Design review of a minibinder against bacterial 1-deoxy-D-xylulose-5-phosphate synthase

The surface that the binder covered on 1-deoxy-D-xylulose-5-phosphate synthase ran across loops, neighbouring strands and helices, and mixed aromatic and aliphatic side chains with charged ones. The binder was a 67-residue miniprotein that met this surface with two helices. All structures and binding outcomes described here were computed predictions, and none was measured.

Target sequence: MAVQPELTALPWGRGELRREARGGGRRIAILAFGTLLYPALAAAEKLDATVANMRFIKPLDTELVLSLARSHEALVTVEEGCLQGGAGSAVLEALQAAGVNLPVLTLGLPDEFVEHGDPAKLLAQLGLDAAGIEQSILKRFGAKLELVRPAING

Starting binder: SEEEREELKRQAEARLVELIQEEYILHKKVERAAAEGNERARAYYYRRLLAVEDEIVETFEAIKALQ

Predicted starting complex, target first:
Amino acid sequence: MAVQPELTALPWGRGELRREARGGGRRIAILAFGTLLYPALAAAEKLDATVANMRFIKPLDTELVLSLARSHEALVTVEEGCLQGGAGSAVLEALQAAGVNLPVLTLGLPDEFVEHGDPAKLLAQLGLDAAGIEQSILKRFGAKLELVRPAING
Amino acid sequence: SEEEREELKRQAEARLVELIQEEYILHKKVERAAAEGNERARAYYYRRLLAVEDEIVETFEAIKALQ
């Protein structure tokens, strides 16, 4: 029986892979920031996408970003806040600085959406965002990357 | 029994909701402490955040096992 040691190197500025794509080609890596990790994981199960928990925009885990960019055909960033000056911008800047070119889809929640601190609304947002993330990825990359199609009833 | 399995699943799902809410709060506390240069508070909240992440993983696995 293996007891996972509590890794005492609590690495600040590091993300973590939470799902690895299992299909024949490494097509999509989703870089999730904050609680959108959970709807991203739900979407990734249907799309067979890699998911990284990036945790924070600042500091950005640049090493993980570049590793995923070099091993996948496209990246998707998902963040809660405004897209201007957010996670998507930080990732694009890191890729440009490293001379890495690949398609990047940046997804974020509308900045004008005001939360009352209502936990039930946060949960609904997580459920709704899973479908929205999936559909946005399929719209942008579905035909090009031959992502999963709905099964024919039969 | 199927009734016991459904009740355990419902309890795990309710716990998962609580953990995700706690993670959200801790995430914001880490961000605020980091922005303020308060290294002691940032490290404290980050440690708690990572512990909550581990519990979320365990709760997901429990729900998965209960189908």
């Amino acid at each position: 029986m293996a007891v996972q040691p509590e890794l005492t190197a609590l690495p600040w500025g590091r993300g973590e892979l939470r799902r690895e794509a299992r299909g024949g080609g490494r097509r999509i890596a989703i870089l999730a920031f904050g609680t959108l990790l959970y709807p991203a994981l739900a979407a990734a199960e249907k799309l067979d996408a890699t998911v990284a928990n990036m945790r924070f925009i600042k500091p950005l885990d640049t090493e993980l970003v570049l590793s995923l960019a070099r091993s996948h055909e496209a990246l998707v960033t998902v963040e809660e806040g405004c897209l201007q000056g957010g996670a998507g911008s930080a990732v694009l800047e890191a890729l440009q600085a490293a001379g890495v070119n690949l398609p990047v889809l940046t997804l974020g929640l509308p900045d004008e959406f005001v939360e009352h601190g209502d936990p039930a609304k946060l949960l609904a947002q997580l459920g709704l965002d899973a479908a929205g993330i999936e559909q946005s990825i399929l719209k942008r990359f579905g035909a090009k990357l031959e992502l999963v199609r709905p099964a024919i009833n039969g | 029994s199927e009734e016991e399995r459904e009740e355990l699943k419902r309890q795990a799902e309710a716990r998962l909701v609580e953990l995700i809410q706690e993670e959200y709060i801790l995430h914001k506390k880490v961000e605020r402490a980091a922005a303020e240069g308060n290294e002691r508070a940032r490290a404290y909240y980050y440690r708690r955040l990572l512990a909550v992440e581990d519990e979320i993983v365990e709760t997901f696995e429990a729900i998965k096992a209960l189908q």

Every substitution was made in the binder, and each trial was built on and compared with the running best, initially the starting design.

Trial 1 made Val30→Leu/Arg47→Lys. Val30, on the first helix, rested against target Trp12 and Phe56, while Arg47, on the second, touched target Leu10. Predicted affinity decreased sharply. The variant could not be placed with confidence; leucine may have been too bulky beside the two rings, although its effect was not separated from that of the lysine.

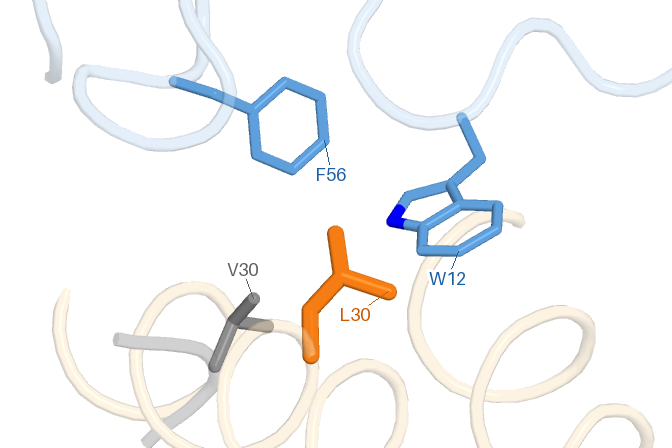
Val30→Leu beside target Trp12 and Phe56, with the old side chain in gray, the new one in orange and target residues in blue. In every panel, a dashed line is a polar contact in that particular model; the text follows the consensus of the predictions, so the two can differ.

Trial 2 made Tyr24→Met/Phe60→Ile. Tyr24 had lain against target Thr35 and Glu80, and Phe60 against target Tyr38. The variant outperformed the start in silico by a wide margin and became the running best. Met24 only grazed target Thr35 and Val114, and Ile60 stayed on Tyr38. The binder shifted, bringing its Glu13, Val17 and Glu23 onto target Leu123, Leu122 and Thr35, respectively, while its Gln21 left target Pro119. The smaller side chains may have let the first helix settle better, but neither could be credited alone.

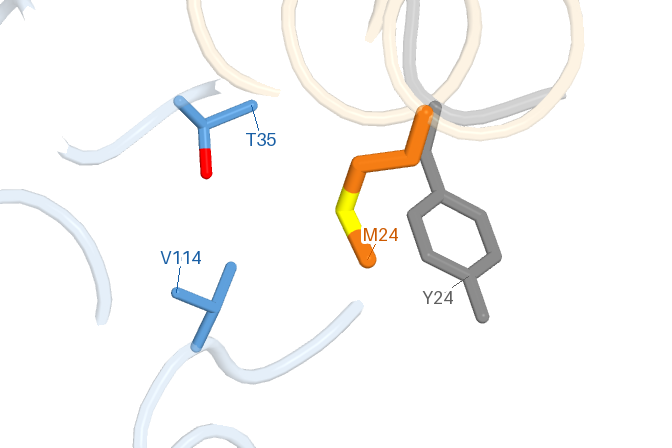
Tyr24→Met near target Thr35 and Val114, with the old binder laid onto the new pose.

Trial 3 made Met24→His/Tyr46→Leu. Met24 had only its light contacts, whereas Tyr46 hydrogen-bonded to the backbone of target Pro11 and touched Trp12, Arg55 and Phe56. The pair was expected to reduce affinity greatly. His24 brushed target Thr35 and Glu80, and Leu46 met target Leu10, Trp12 and Phe56 without the hydrogen bond. Either that loss or the polar ring at position 24 could have been responsible.

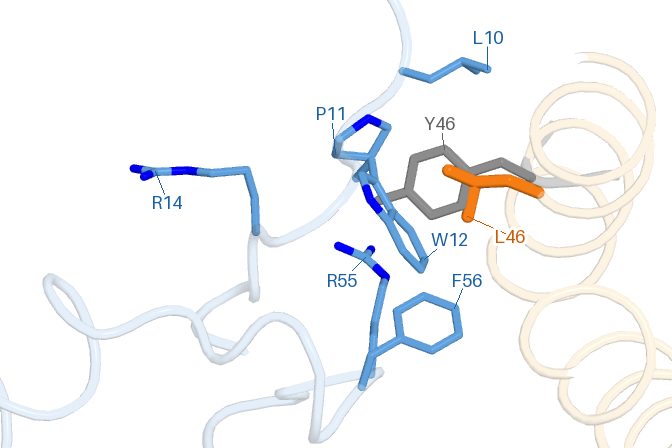
Tyr46→Leu among target Leu10, Pro11, Trp12, Arg55 and Phe56.

Trial 4 combined Glu13→Met/His27→Gln. Glu13 touched target Leu123, and His27 lay on target Phe56 while hydrogen-bonding to the backbone of Arg55. The result was inferior by the score. Gln27 kept both interactions, but Met13 found no steady partner. Elsewhere, binder Ile20 exchanged target Leu122 for Tyr38 amid other small rearrangements, leaving no single evident cause.

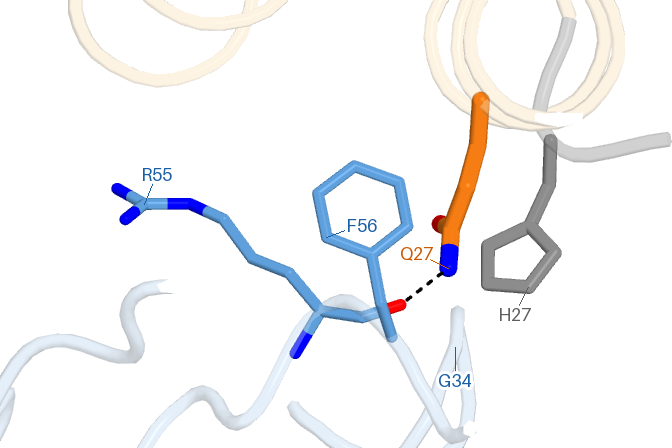
His27→Gln with target Gly34, Arg55 and Phe56.

Trial 5 made Leu50→Arg/Glu53→Asp on the second helix. Leu50 sat against target Leu10 and Arg55. Glu53, though close to the like-charged target Glu16, formed salt bridges with target Arg18 and Arg55 and a hydrogen bond to Asn53. The change was predicted to destabilize the complex severely, and no reliable pose emerged. Arginine probably faced repulsion from target Arg55, and the shorter aspartate may have fallen short of its polar partners.

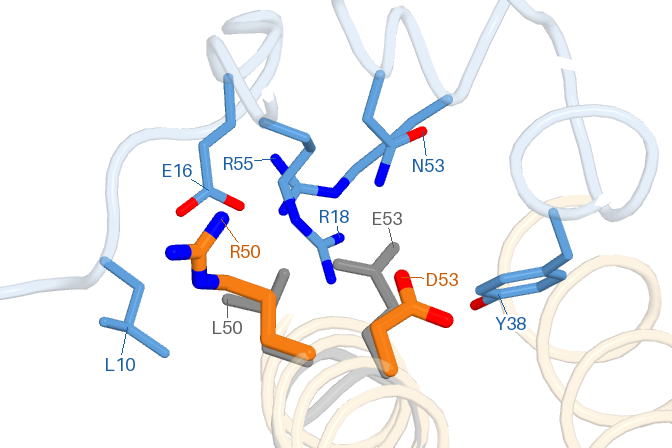
Leu50→Arg/Glu53→Asp laid onto the earlier pose, near target Leu10, Glu16, Arg18, Asn53 and Arg55.

In trial 6, His27→Asp/Leu50→Asp replaced the histidine on target Phe56 and the leucine on target Leu10, both of which also contacted Arg55. The variant underperformed badly in silico. Its placement was uncertain, plausibly because carboxylates are costly to strip of water against nonpolar side chains.

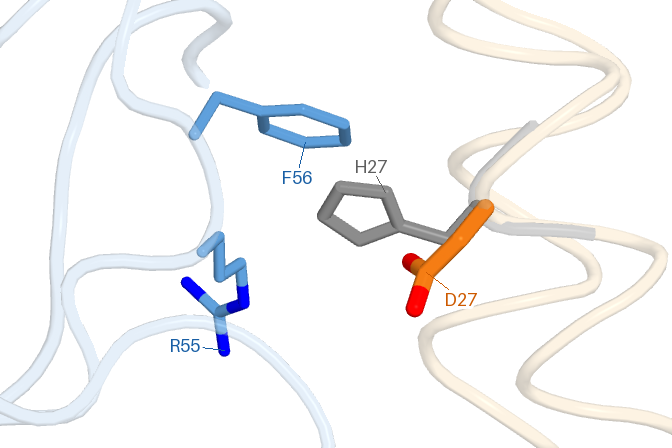
His27→Asp laid onto the earlier pose, beside target Arg55 and Phe56.

Trial 7 made Glu23→Phe/Leu50→Asp. Glu23 touched target Thr35 and Tyr38 and hydrogen-bonded to the latter, while Leu50 lay on target Leu10 and Arg55. Predicted affinity decreased. Phe23 met target Gly34 and Thr35 but left Tyr38. Asp50 gained a salt bridge to target Arg55 but sat near Glu16, and binder Tyr46 lost its hydrogen bond. Repulsion and the missing bonds may have outweighed the new bridge.

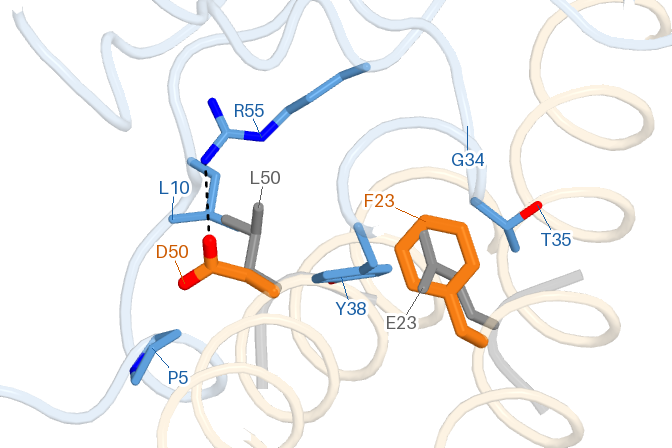
Glu23→Phe/Leu50→Asp with target Leu10, Gly34, Thr35, Tyr38 and Arg55.

Trial 8 made His27→Gln alone, at the contact with target Phe56 and the Arg55 backbone. It was far inferior by the score. Gln27 again preserved both interactions, but binder Val17 and Ile20 left target Leu122, and binder Glu53 lost its bridge to target Arg18. The rigid histidine ring may therefore have helped to seat the whole binder. The contacts did not explain why the penalty was milder alongside Met13 in trial 4.

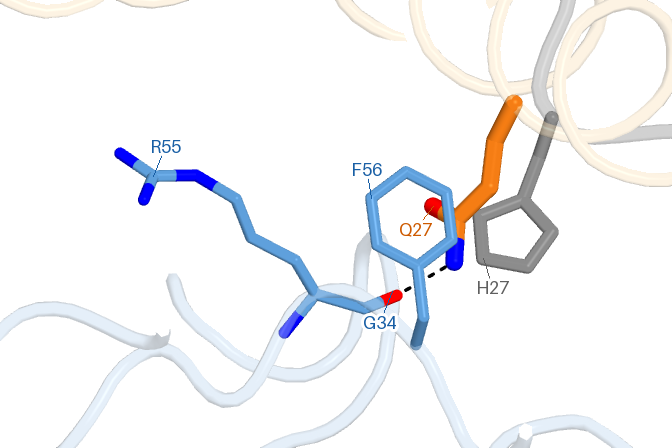
His27→Gln next to target Gly34, Arg55 and Phe56.

Trial 9 made Glu31→Trp/Glu53→Asp. Glu31 leaned on target Phe56, and Glu53 linked target Arg18, Asn53 and Arg55. A large decrease in predicted affinity followed, with no dependable pose. This second setback with Asp53 suggested that glutamate's reach mattered, although the bulky tryptophan could also have interfered.

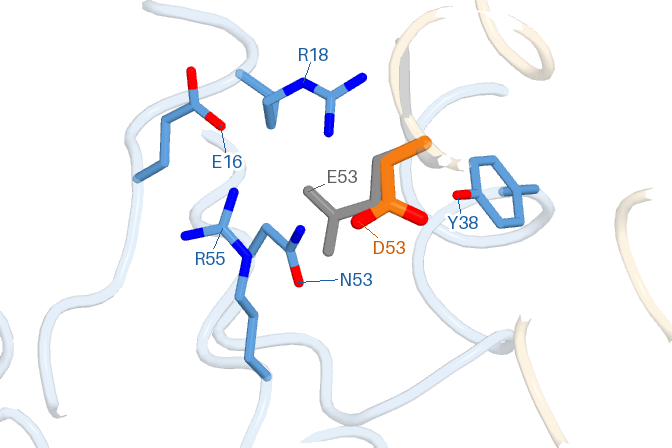
Glu53→Asp laid onto the earlier pose, among target Glu16, Arg18, Asn53 and Arg55.

Trial 10 paired Glu23→Asp/Val30→Leu, altering the hydrogen-bond partner of target Tyr38 and the valine against target Trp12 and Phe56. These substitutions were expected to reduce affinity substantially. The binding geometry was unresolved, as in the earlier Leu30 variant, which was consistent with limited room at position 30 without proving it.

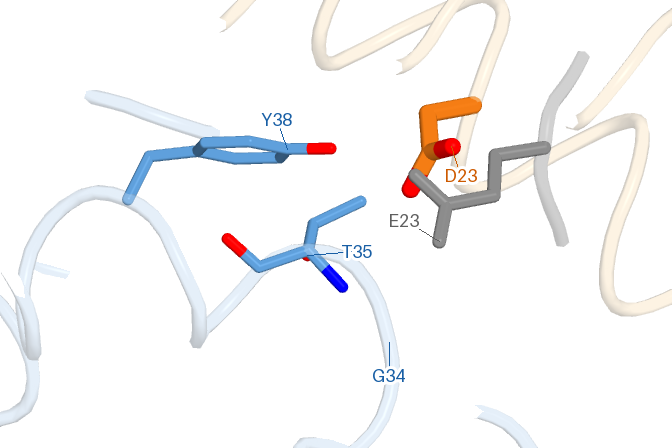
Glu23→Asp beside target Gly34, Thr35 and Tyr38.

Trial 11 made Val17→Ile/Glu23→Val. Val17 touched target Pro119 and Leu122, and Glu23 engaged target Thr35 and Tyr38. The variant underperformed in silico. Ile17 kept the same partners, but Val23 retained only Thr35. Binder Ile60 also left target Tyr38, and the bridge to target Arg18 disappeared, so a looser hold on these two residues was a plausible cause.

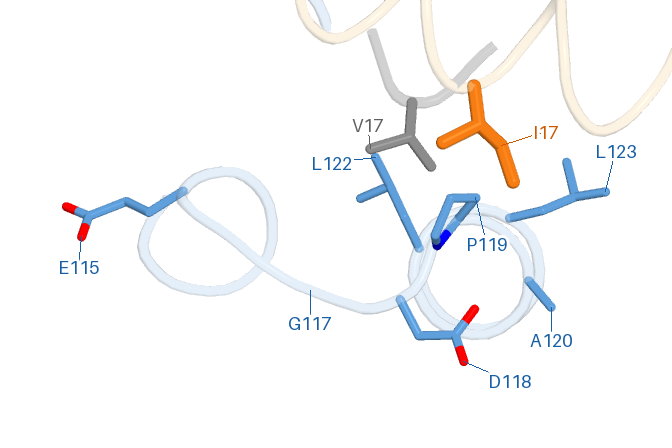
Val17→Ile near target Pro119, Leu122 and Leu123.

In trial 12, Glu23→Ala/His27→Asn changed the residues that hydrogen-bonded to target Tyr38 and the Arg55 backbone. The pair was predicted to destabilize the complex strongly. No trustworthy pose remained; alanine could not supply the first bond, and asparagine may have been too short for the second.

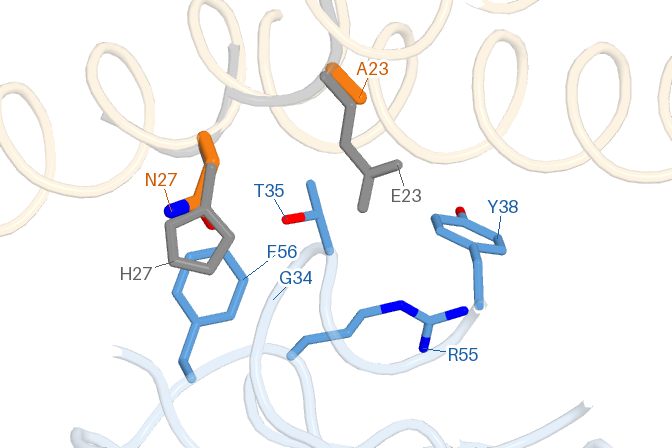
Glu23→Ala/His27→Asn laid onto the earlier pose, with target Thr35, Tyr38, Arg55 and Phe56.

Trial 13 made Glu61→Tyr at a second-helix position with no steady target contact. Predicted affinity increased, and the variant became the running best. Tyr61 had no steady partner either, and binder Arg47 lost its contact with target Leu10, so the contacts did not explain the gain.

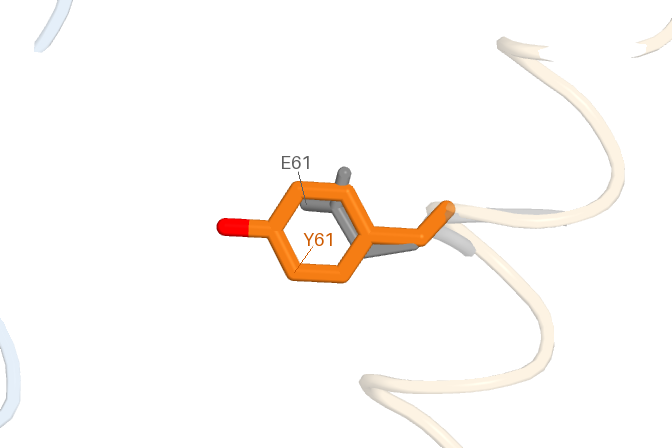
Glu61→Tyr, with no target residue close enough to be drawn.

Trial 14 made Lys28→Gly/Leu50→Phe. Lys28 had no persistent target contact, while Leu50 still rested on target Leu10 and Arg55. By the score, the variant was much inferior, and it could not be positioned reliably. Glycine may have weakened the first helix, or phenylalanine may have overfilled the leucine's site.

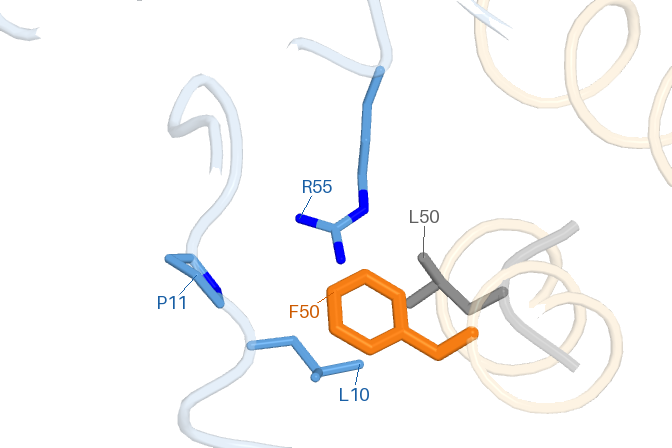
Leu50→Phe beside target Leu10, Pro11 and Arg55.

Trial 15 made the single substitution Arg42→Trp, where the arginine had lain against target Trp12. Predicted affinity decreased steeply. No convincing pose was found, so the reason remained uncertain, but a rigid indole may have fitted poorly where a flexible, positively charged side chain could lie along the target's ring.

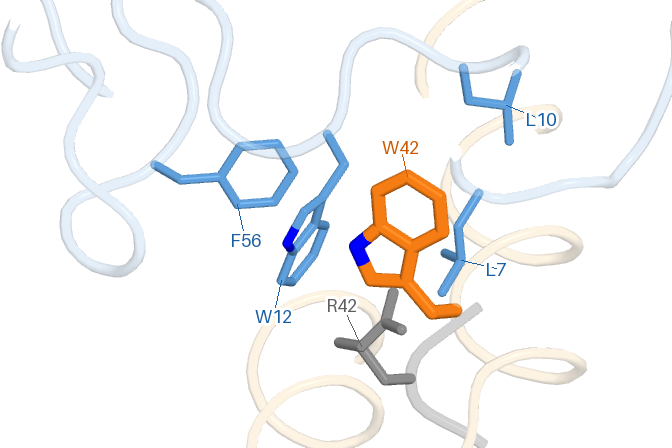
Arg42→Trp with target Leu7, Leu10, Trp12 and Phe56.

Trial 16 made Met24→Tyr/Tyr46→His. In the running best, Met24 now touched target Phe113, and Tyr46 lay on target Trp12 and Phe56. The variant underperformed greatly in silico and had no well-defined placement. Restoring Tyr24 may have opposed the earlier shift in pose, while histidine offered the target's rings a more polar partner.

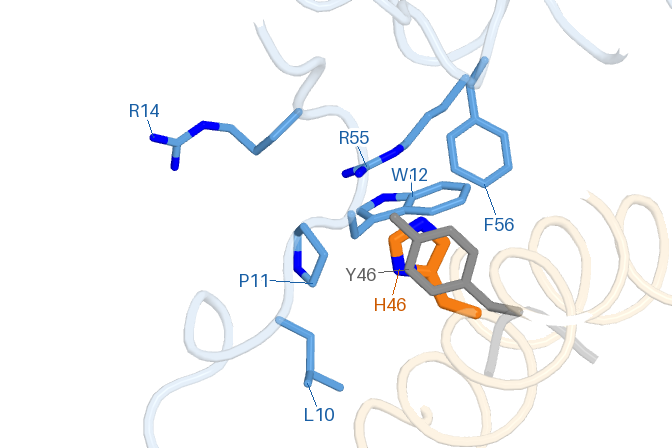
Tyr46→His among target Pro11, Trp12, Arg55 and Phe56.

Trial 17 combined Met24→Tyr/Leu50→Glu, replacing the methionine on target Phe113 and the leucine on target Leu10 and Arg55. This was expected to reduce affinity markedly, and the pose was again uncertain. Every replacement of Leu50 had accompanied a setback, suggesting a preference for leucine, though none was tested alone.

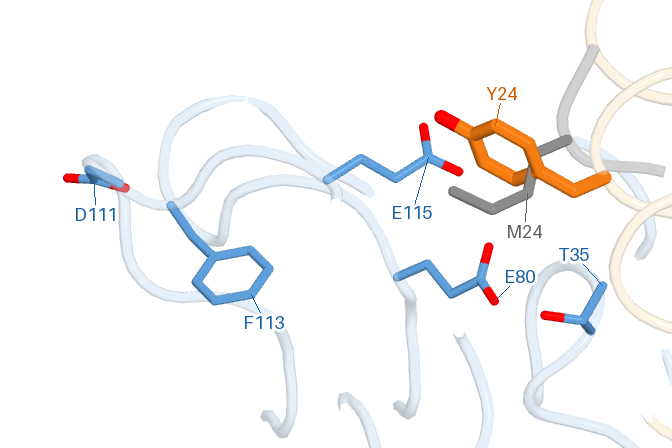
Met24→Tyr near target Thr35, Glu80 and Phe113.

Trial 18 made Tyr46→Leu/Ile60→Phe. Tyr46 touched target Trp12 and Phe56, and Ile60 reached only target Tyr38. The pair was predicted to stabilize the complex greatly and was carried into the running best. In a shifted pose, Leu46 met target Pro11 and Trp12, while Phe60 spread across target Tyr38, Leu41, Ala42 and Glu45. Binder Leu16 and Ile20 joined it on Tyr38, and binder Val17 gained target Leu123. Meanwhile binder Glu23 let go of Tyr38, and binder Leu50 left target Leu10.

The broader nonpolar packing probably outweighed those losses. Leu46 had been part of a setback in trial 3, and Phe60 had been removed in the gain of trial 2, so their value seemed to depend on the accompanying residues.

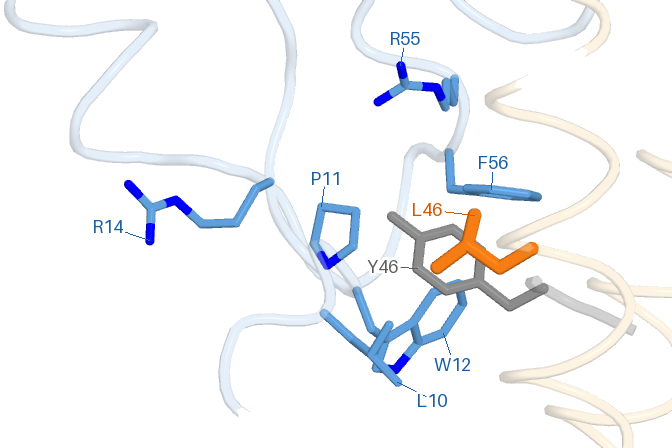
Tyr46→Leu with target Leu10, Pro11, Trp12 and Phe56.

Trial 19 made Glu23→Arg/Asp54→Tyr. Glu23 touched target Thr35, and Asp54 formed a salt bridge with target Arg18 close to Glu16. The variant was far inferior by the score and lacked a credible pose. Removing the bridge and adding a long cation at position 23 were both possible causes.

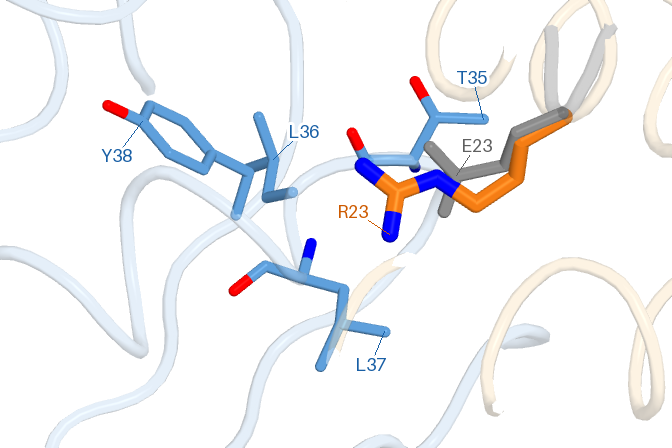
Glu23→Arg laid onto the earlier pose, beside target Thr35, Leu36, Leu37 and Tyr38.

The best design overall came from trial 18 and far outperformed the start in silico, with a confidently predicted interface. It carried Tyr24→Met/Tyr46→Leu/Glu61→Tyr, position 60 having returned to phenylalanine. In this pose, binder Tyr61 touched target Glu45 and hydrogen-bonded to it.

Final binder: SEEEREELKRQAEARLVELIQEEMILHKKVERAAAEGNERARAYYLRRLLAVEDEIVETFYAIKALQ

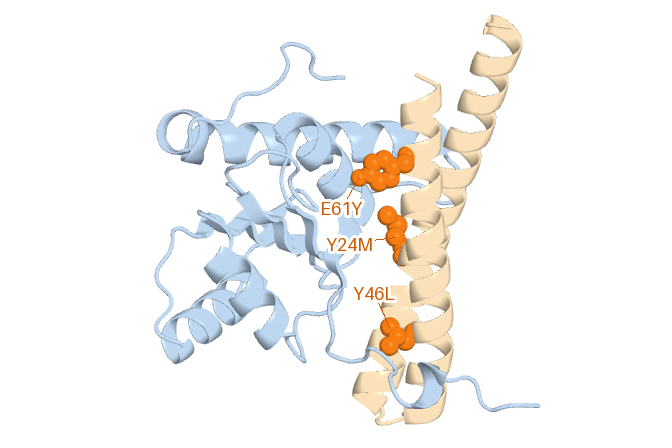
The whole final complex, with the target in pale blue, the binder in pale orange and side chains that differ from the start as orange spheres.

Overall, the predictions favored broad nonpolar packing around a few polar anchors. Target Trp12 and Phe56 were best covered by compact aliphatic residues, binder Val30, Leu46 and Leu49, together with Arg42 and with His27, which also bonded to the target Arg55 backbone. The target helix bearing Tyr38 suited aromatic binder residues at 60 and 61, supported by Leu16 and Ile20. Binder Val17 and Ile20 covered the patch around target Leu122, and flexible methionine was the favored residue at 24. Around target Arg18 and Arg55, the predictions favored binder Leu50 beside the acids Glu53 and Asp54.

The clearest substitutions to avoid were His27→Gln and Arg42→Trp, each tested alone. Paired trials argued less directly against enlarging Val30, shortening Glu53, replacing Glu23, placing a ring at 24, or putting a charged or aromatic residue at 50. As Leu46 showed, a residue from an unfavorable pair could still belong in the best predicted design.